# Refining a nanobody against a Pectinatus phage protein

The target was a putative phage protein from Pectinatus.

Target sequence: MIVEITETKTYLRVDGDYDDALIKGLMLAGQEICLGILRVEESEADAKNEQLRTAIFYAVSYLYEHREEADHAALVRTLKALLSSIRKEAF

Starting nanobody, numbered sequentially along the chain: QVQLVESGGGLVQPGGSLRLSCAASGIRFLILEAGWYRQAPGKQRELVARSNLVGTTNYADSVKGRFTISRDNDKSTVYLQMNSLKPEDTAVYYCNIDYLNLDTDEESNSWGQGTQVTVSS

Backbone model:
């Protein structure tokens, strides 16, 4: 996992453990989306890259607030912008 | 477009188990929701199990506690573990996914061709 649950909960401003299972699912979903955009596997990703970490936190935050009515295309467009400097070129 | 290939169906005795697999392949995509549906002769297709992007699951009452949906993102494969099978579980089982095309940002949906599950004594 590129991000840890404690720091993710800090980003989400969540106290306590009642949503831990949900938040772990969101962390996996956010990571999957970002790695898919970058065209890399987790083992190939730089877990310390701040743009990648920021994109994952953004995805988790978005899905936490919007999961039933999420606009997935809009989320992906935003994540593509956040990841643009490290995205593998398909030129 | 995404192609779905189901496998794992067959003939099994009551009380037995089967594991269905649905392998998705094609363009670069993100699975948004995935599920299993079934259709017995003369009946409408019904939901069996469905899972969303964040792992929330929904099961038909008739299969709760006996069936488990799961997926392996590394293999782009969706599974249905079916335990304690009953004759009334006999049907053609279909995989369905809602997905996002990562190159075009378009959402779409795909069905598999189905796999037969027969539970008989």

All structures were computer models, and the effects on binding were predicted from them rather than measured.

## 1. Val54 and Leu100

With alanine in place of Val54 and isoleucine in place of Leu100, the binder was predicted to come out ahead of the starting design. Both positions kept their partners: residue 54, in CDR2, lay against the target's Leu26, and residue 100, in CDR3, against its Ala73 and Val76. The contacts did not explain the gain or show which replacement supplied it. This variant became the baseline.

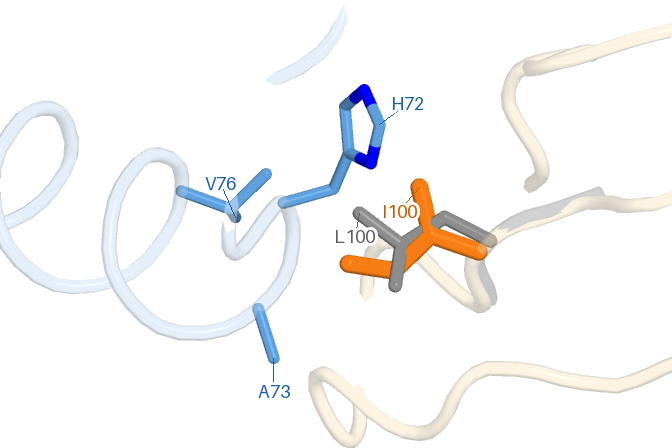
Isoleucine (orange) in place of Leu100 (gray), with the target's His72, Ala73 and Val76 (blue). Each close-up shows one of several predicted models, with close polar atoms joined by dashes; only those that persist from model to model count as bonds in the text.

## 2. Leu32

The binder was altered by putting arginine in place of Leu32, and its predicted grip loosened. Either side chain at this CDR1 position rested on the target's His72, but arginine may have brought a charge where a nonpolar surface fitted better. In CDR3, Ile100 lost the target's Ala73 while Leu102 picked up its Val76. Leucine stayed.

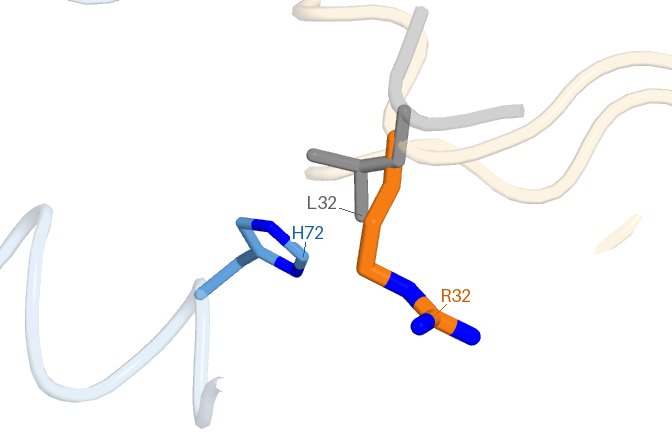
Arginine in place of Leu32, beside the target's His72.

## 3. Ala54

With leucine in place of Ala54, the binder's hold was expected to weaken. Like alanine, leucine touched the target's Leu26, so its extra carbons found no new partner. This suggested that the site had little use for bulk, and alanine was retained.

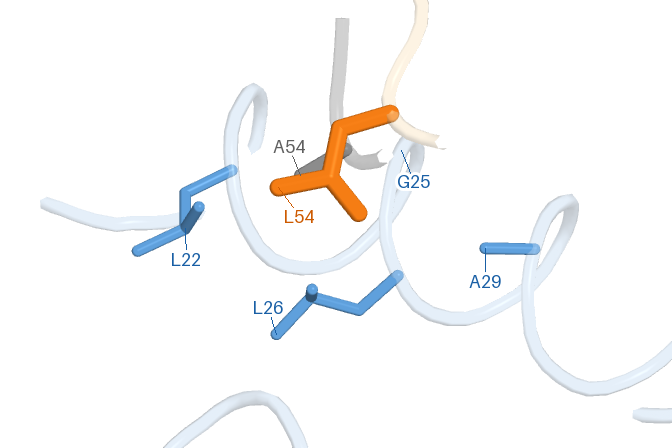
Leucine in place of Ala54, with the target's Leu22, Gly25, Leu26 and Ala29.

## 4. Leu53 and Leu102

Carrying tryptophan in place of Leu53 and isoleucine in place of Leu102, the modelled complex appeared less stable than the baseline. In CDR2, Leu53 had touched the target's Ala29, and tryptophan also reached its Ile33, Leu63, His72 and Leu75. In CDR3, isoleucine preserved leucine's contact with target Gly36 and its backbone hydrogen bond to target Lys80.

A broader contact was therefore no guarantee of a better design. Either the large ring or isoleucine's branch near the backbone may have fitted awkwardly, and neither was kept.

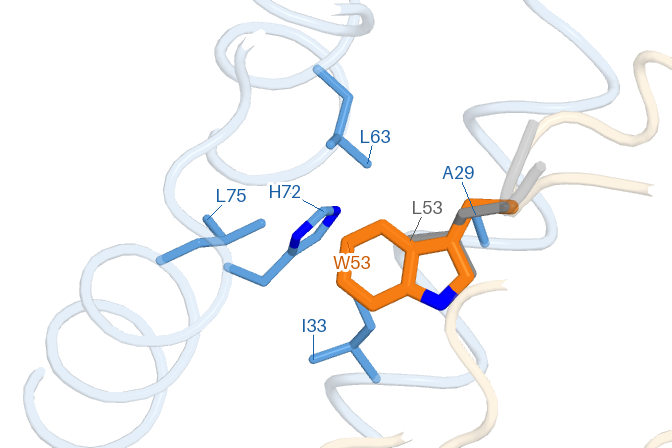
Tryptophan in place of Leu53, among the target's Ala29, Ile33, Leu63, His72 and Leu75.

## 5. Leu102 and Asp105

The prediction for aspartate in place of Leu102 and glutamate in place of Asp105 was a setback. Both CDR3 residues formed new salt bridges, Asp102 with the target's Arg39 and Glu105 with its Arg77. However, position 102 no longer lay against target Gly36, and the binder's Asp103 and Leu30 lost their respective contacts with target Arg39 and Glu32. The new charge pairs may not have repaid those losses, and the baseline stood.

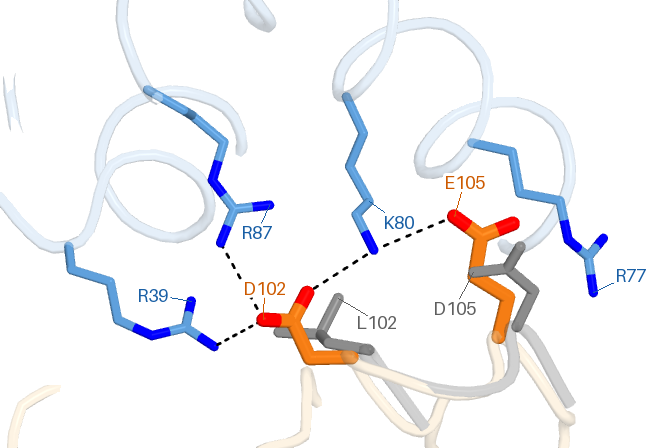
Aspartate in place of Leu102 and glutamate in place of Asp105, with the old binder overlaid on the new pose near the target's Arg39, Arg77, Lys80 and Arg87.

## 6. Leu53 and Asp103

A variant with serine in place of Leu53 and phenylalanine in place of Asp103 was predicted to fall behind the baseline. Small, polar serine only grazed the target's Ala29, where leucine had been seated. Phenylalanine gave up a salt bridge to the target's Arg39 and scarcely reached its Lys80. Either loss could have mattered, and both replacements were dropped.

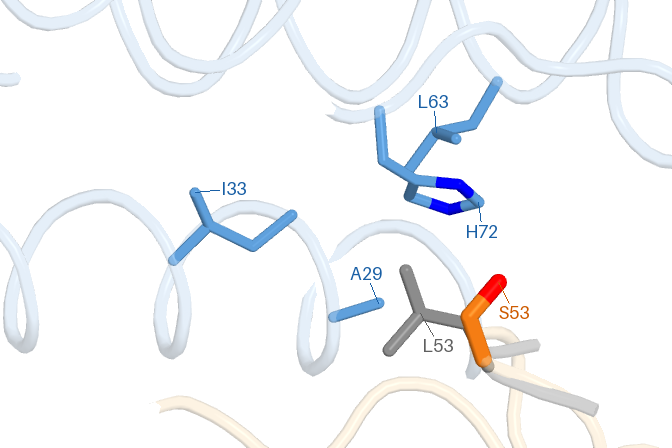
Serine in place of Leu53, with the target's Ala29, Ile33, Leu63 and His72.

## 7. Leu102

Putting phenylalanine in place of Leu102 tightened the binder's computed grip. The ring covered the target's Ile33 as well as Gly36, and the backbone hydrogen bond moved from target Lys80 to Arg39. Glycine leaves a shallow hollow on a helix, which a flat aromatic ring plausibly filled better than leucine.

The binder also shifted as a whole. Its Asn52 gained a hydrogen bond to the backbone of target Arg67, its Leu53 reached target Leu63, and its Ala54 moved from target Leu26 to Arg67, although contacts with target Glu32 and Ala73 were reduced. This variant became the baseline.

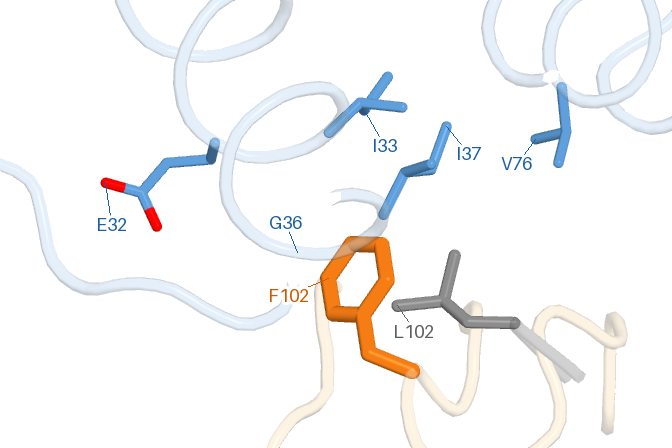
Phenylalanine in place of Leu102, with the target's Glu32, Ile33, Gly36, Ile37 and Val76.

## 8. Asp105

With valine in place of Asp105, the binder's hold was expected to stay about the same. Aspartate had formed salt bridges with the target's Arg39, Lys80 and Arg87, whereas valine made nonpolar contact with its Ile37 and Lys80. Packing apparently made up for the charge pairs, which are often worth less than they look because charged groups must shed water to meet. Aspartate remained.

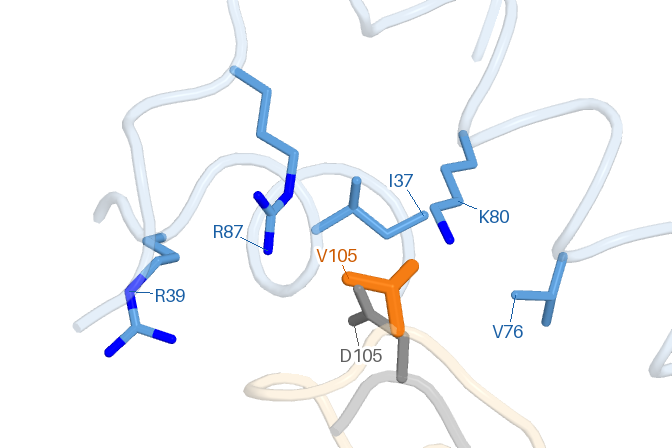
Valine in place of Asp105, with the target's Ile37, Arg39, Val76, Lys80 and Arg87.

## 9. Leu32 and Asp105

Carrying serine in place of Leu32 and tyrosine in place of Asp105, the modelled complex appeared far less stable than the baseline. Serine lost leucine's contact with the target's His72. Tyrosine exchanged the salt bridges for packing against the target's Ile37, Val76 and Lys80 and a hydrogen bond to its Arg87.

Since valine had been tolerated at 105, the missing charge alone was an unlikely cause. The lost leucine or tyrosine's bulk seemed more plausible, and the pair was discarded.

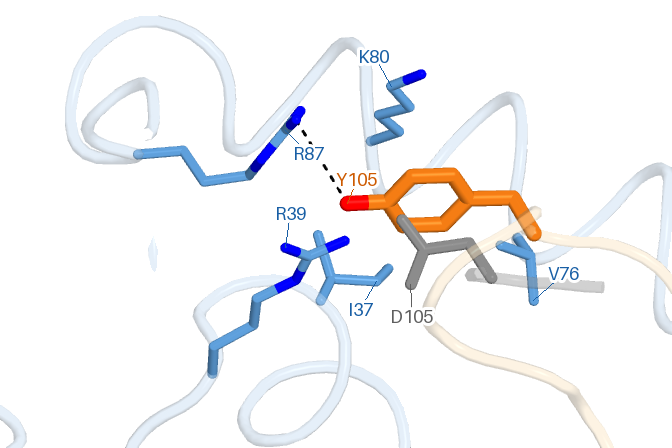
Tyrosine in place of Asp105, with the target's Ile37, Arg39, Val76, Lys80 and Arg87.

## 10. Asp98

Glutamate in place of Asp98 amounted to a predicted step backward. Neither side chain at this CDR3 position made lasting contact with the target, so the effect was probably indirect. The binder shifted, recovering older contacts with the target's Leu26, Ala73 and Lys80 while giving up those CDR2 had gained with its Leu63 and Arg67. Aspartate was kept.

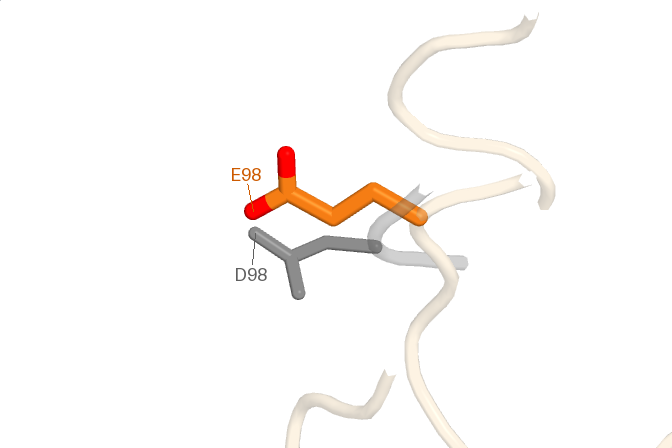
Glutamate in place of Asp98, with no target residue near enough to show.

## 11. Glu107

With valine in place of Glu107, the binder was predicted to come out far ahead of the baseline. Glutamate, in CDR3, had only brushed the target's His72 and Ala73, and valine settled against both. A compact nonpolar side chain probably suited this helical patch better than a flexible, charged one.

In CDR1, Arg28 also left the like-charged target Arg39, forming a salt bridge with target Glu41 and a hydrogen bond to the backbone of target Val40. This variant became the baseline.

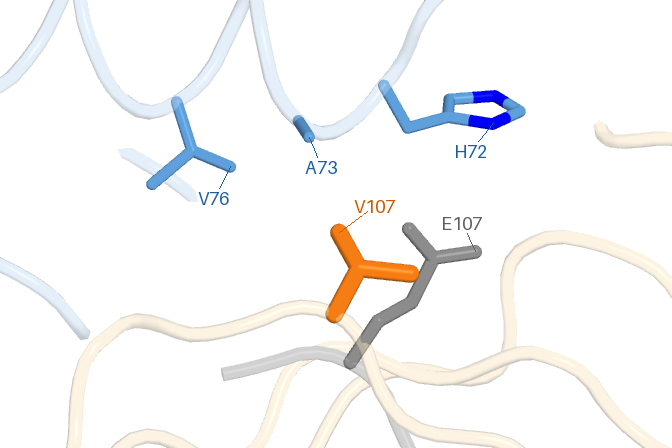
Valine in place of Glu107, with the target's His72, Ala73 and Val76.

## 12. Asn52 and Ile100

The binder received aspartate in place of Asn52 and valine in place of Ile100, and its predicted grip loosened sharply. Asparagine's amide can donate a hydrogen bond and aspartate's carboxylate cannot, which may explain the lost bond to the backbone of target Arg67. Isoleucine had rested on the target's Ile33 and Val76, but the shorter valine only skimmed Val76. The two effects could not be separated, and neither replacement was kept.

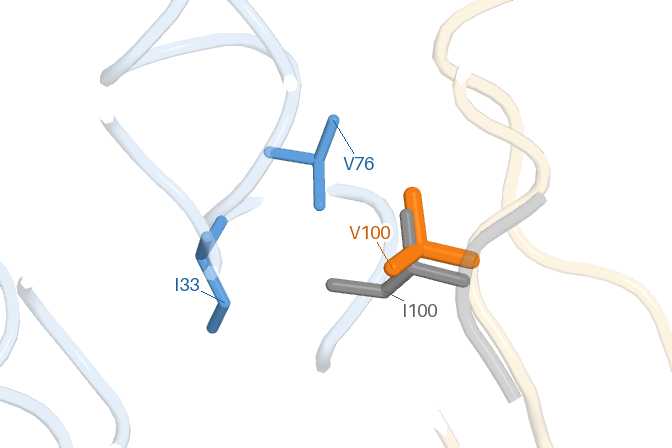
Valine in place of Ile100, with the target's Ile33 and Val76.

## 13. Leu32 and Leu53

With valine in place of Leu32 and arginine in place of Leu53, the hold was expected to slacken. Valine still touched the target's His72. Arginine kept contact with target Ala29 and gained a salt bridge to target Glu32, but lost target Leu63. That may have been a poor trade, though the smaller valine could also have contributed. Both leucines stayed.

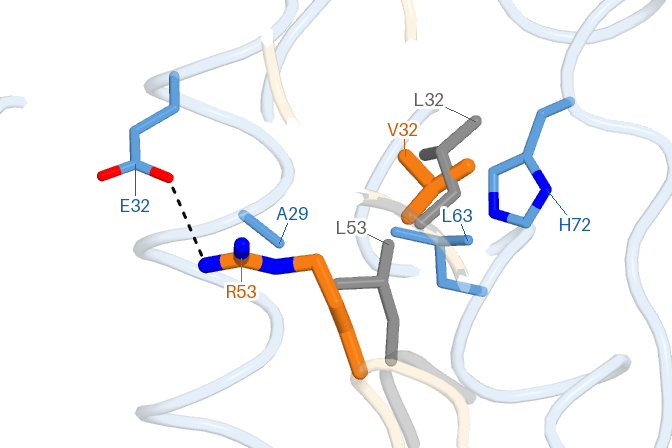
Valine in place of Leu32 and arginine in place of Leu53, with the target's Ala29, Glu32, Leu63 and His72.

## 14. Ala54

Carrying glycine in place of Ala54, the modelled complex appeared about as stable as the baseline. Alanine had leaned on the target's Arg67, while glycine made only glancing contact with that residue and with target Leu22. The methyl group seemed to contribute little, but with nothing gained, alanine remained.

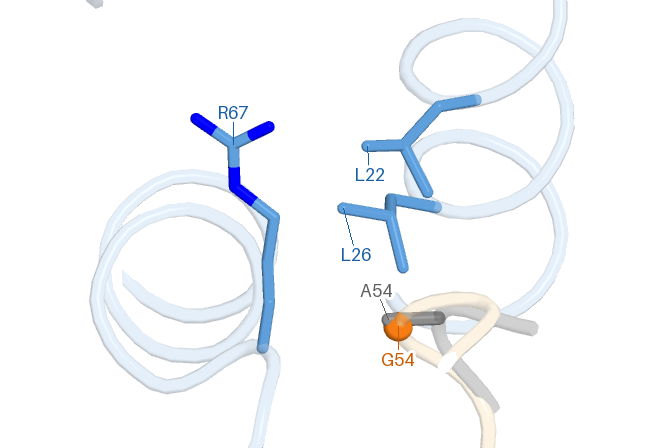
Glycine in place of Ala54, with the target's Leu22, Leu26 and Arg67.

## 15. Asp105

The prediction for glycine in place of Asp105 was a large setback. Glycine lost the salt bridges to the target's Arg39 and Arg87 and most of the contact with its Lys80. Unlike valine, it offered no packing in return, and it may have made the loop floppier. The binder's Arg28 also slipped from target Glu41 back toward Arg39. The baseline was unchanged.

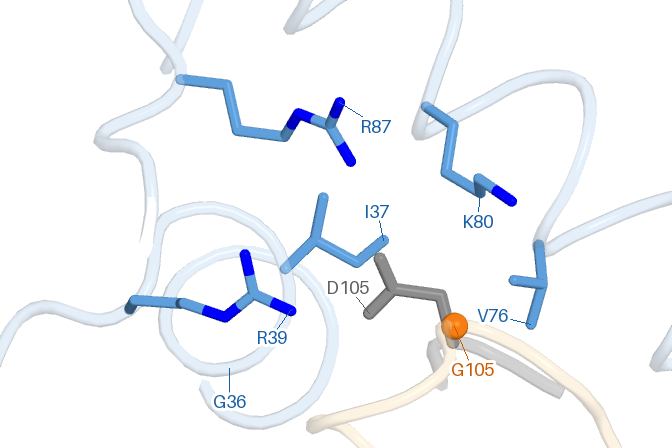
Glycine in place of Asp105, with the target's Ile37, Arg39, Val76, Lys80 and Arg87.

## 16. Leu53

A variant with aspartate in place of Leu53 was predicted to fall far behind the baseline. Aspartate still touched the target's Leu63 and formed a hydrogen bond with its His72, but lost its Ala29. Placing a charge on this largely nonpolar patch probably cost more than the bond returned. The binder's Arg28 also lost its bonds to target Val40 and Glu41. Leucine was retained.

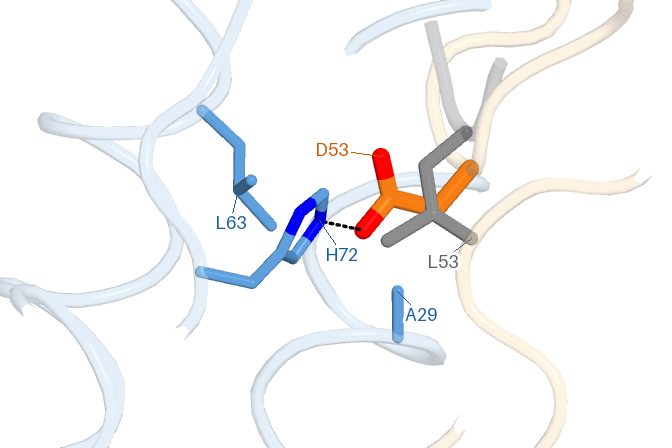
Aspartate in place of Leu53, with the target's Ala29, Leu63 and His72.

## 17. Asp103 and Val107

Putting leucine in place of Asp103 and isoleucine in place of Val107 left the computed grip much as it was. In this pose, residue 103 bonded to the target's Arg39 through its own backbone, which leucine could do too. Isoleucine covered the target's His72 and Ala73 as valine had. The pair seemed tolerated but was not adopted.

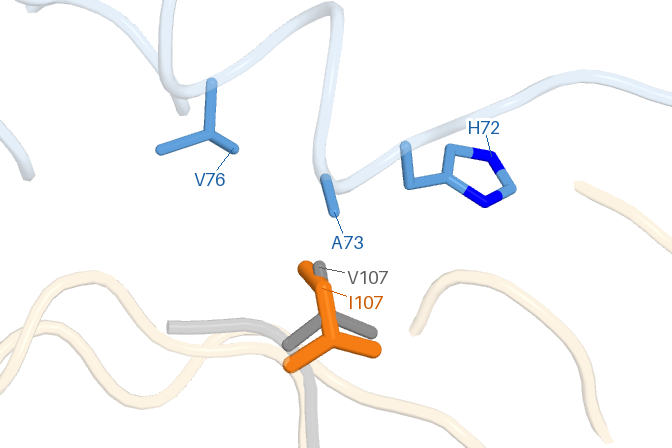
Isoleucine in place of Val107, with the target's His72, Ala73 and Val76.

## What this target wants from a binder

The best design was variant 11, which combined Ala54, Ile100, Phe102 and Val107. It was predicted to bind far better than the starting nanobody, and its interface was modelled with confidence.

Final sequence: QVQLVESGGGLVQPGGSLRLSCAASGIRFLILEAGWYRQAPGKQRELVARSNLAGTTNYADSVKGRFTISRDNDKSTVYLQMNSLKPEDTAVYYCNIDYINFDTDEVSNSWGQGTQVTVSS

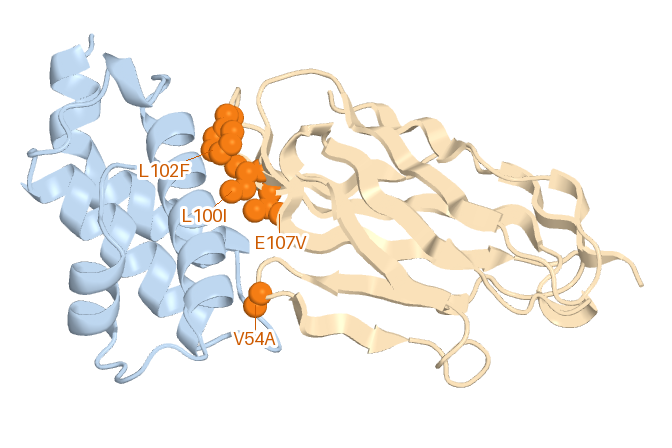
The final complex, with the target in pale blue, the binder in pale orange and the side chains changed from the start as orange spheres.

The predictions favored well-fitted nonpolar side chains against the target's helices. The clearest cases were phenylalanine at binder position 102, over target Ile33, Gly36 and Ile37, and valine at 107, on target His72 and Ala73, where isoleucine also seemed acceptable. They also favored leucine at 53, against target Ala29 and Leu63, and leucine at 32, against target His72. Isoleucine at 100, on target Ile33 and Val76, and asparagine at 52, bonded to the backbone of target Arg67, looked useful, although neither position was changed alone.

Binder position 105 appeared to need a side chain that engaged the target, either aspartate pairing with its basic residues or valine packing beside them. Position 54 did best when small.

The predictions argued against charge at binder positions 32 and 53, bulk at 54, glycine at 105 and lengthening Asp98, even though it lay outside the interface. Variants that gained salt bridges while giving up nonpolar contact at 53 or 102 also fell behind.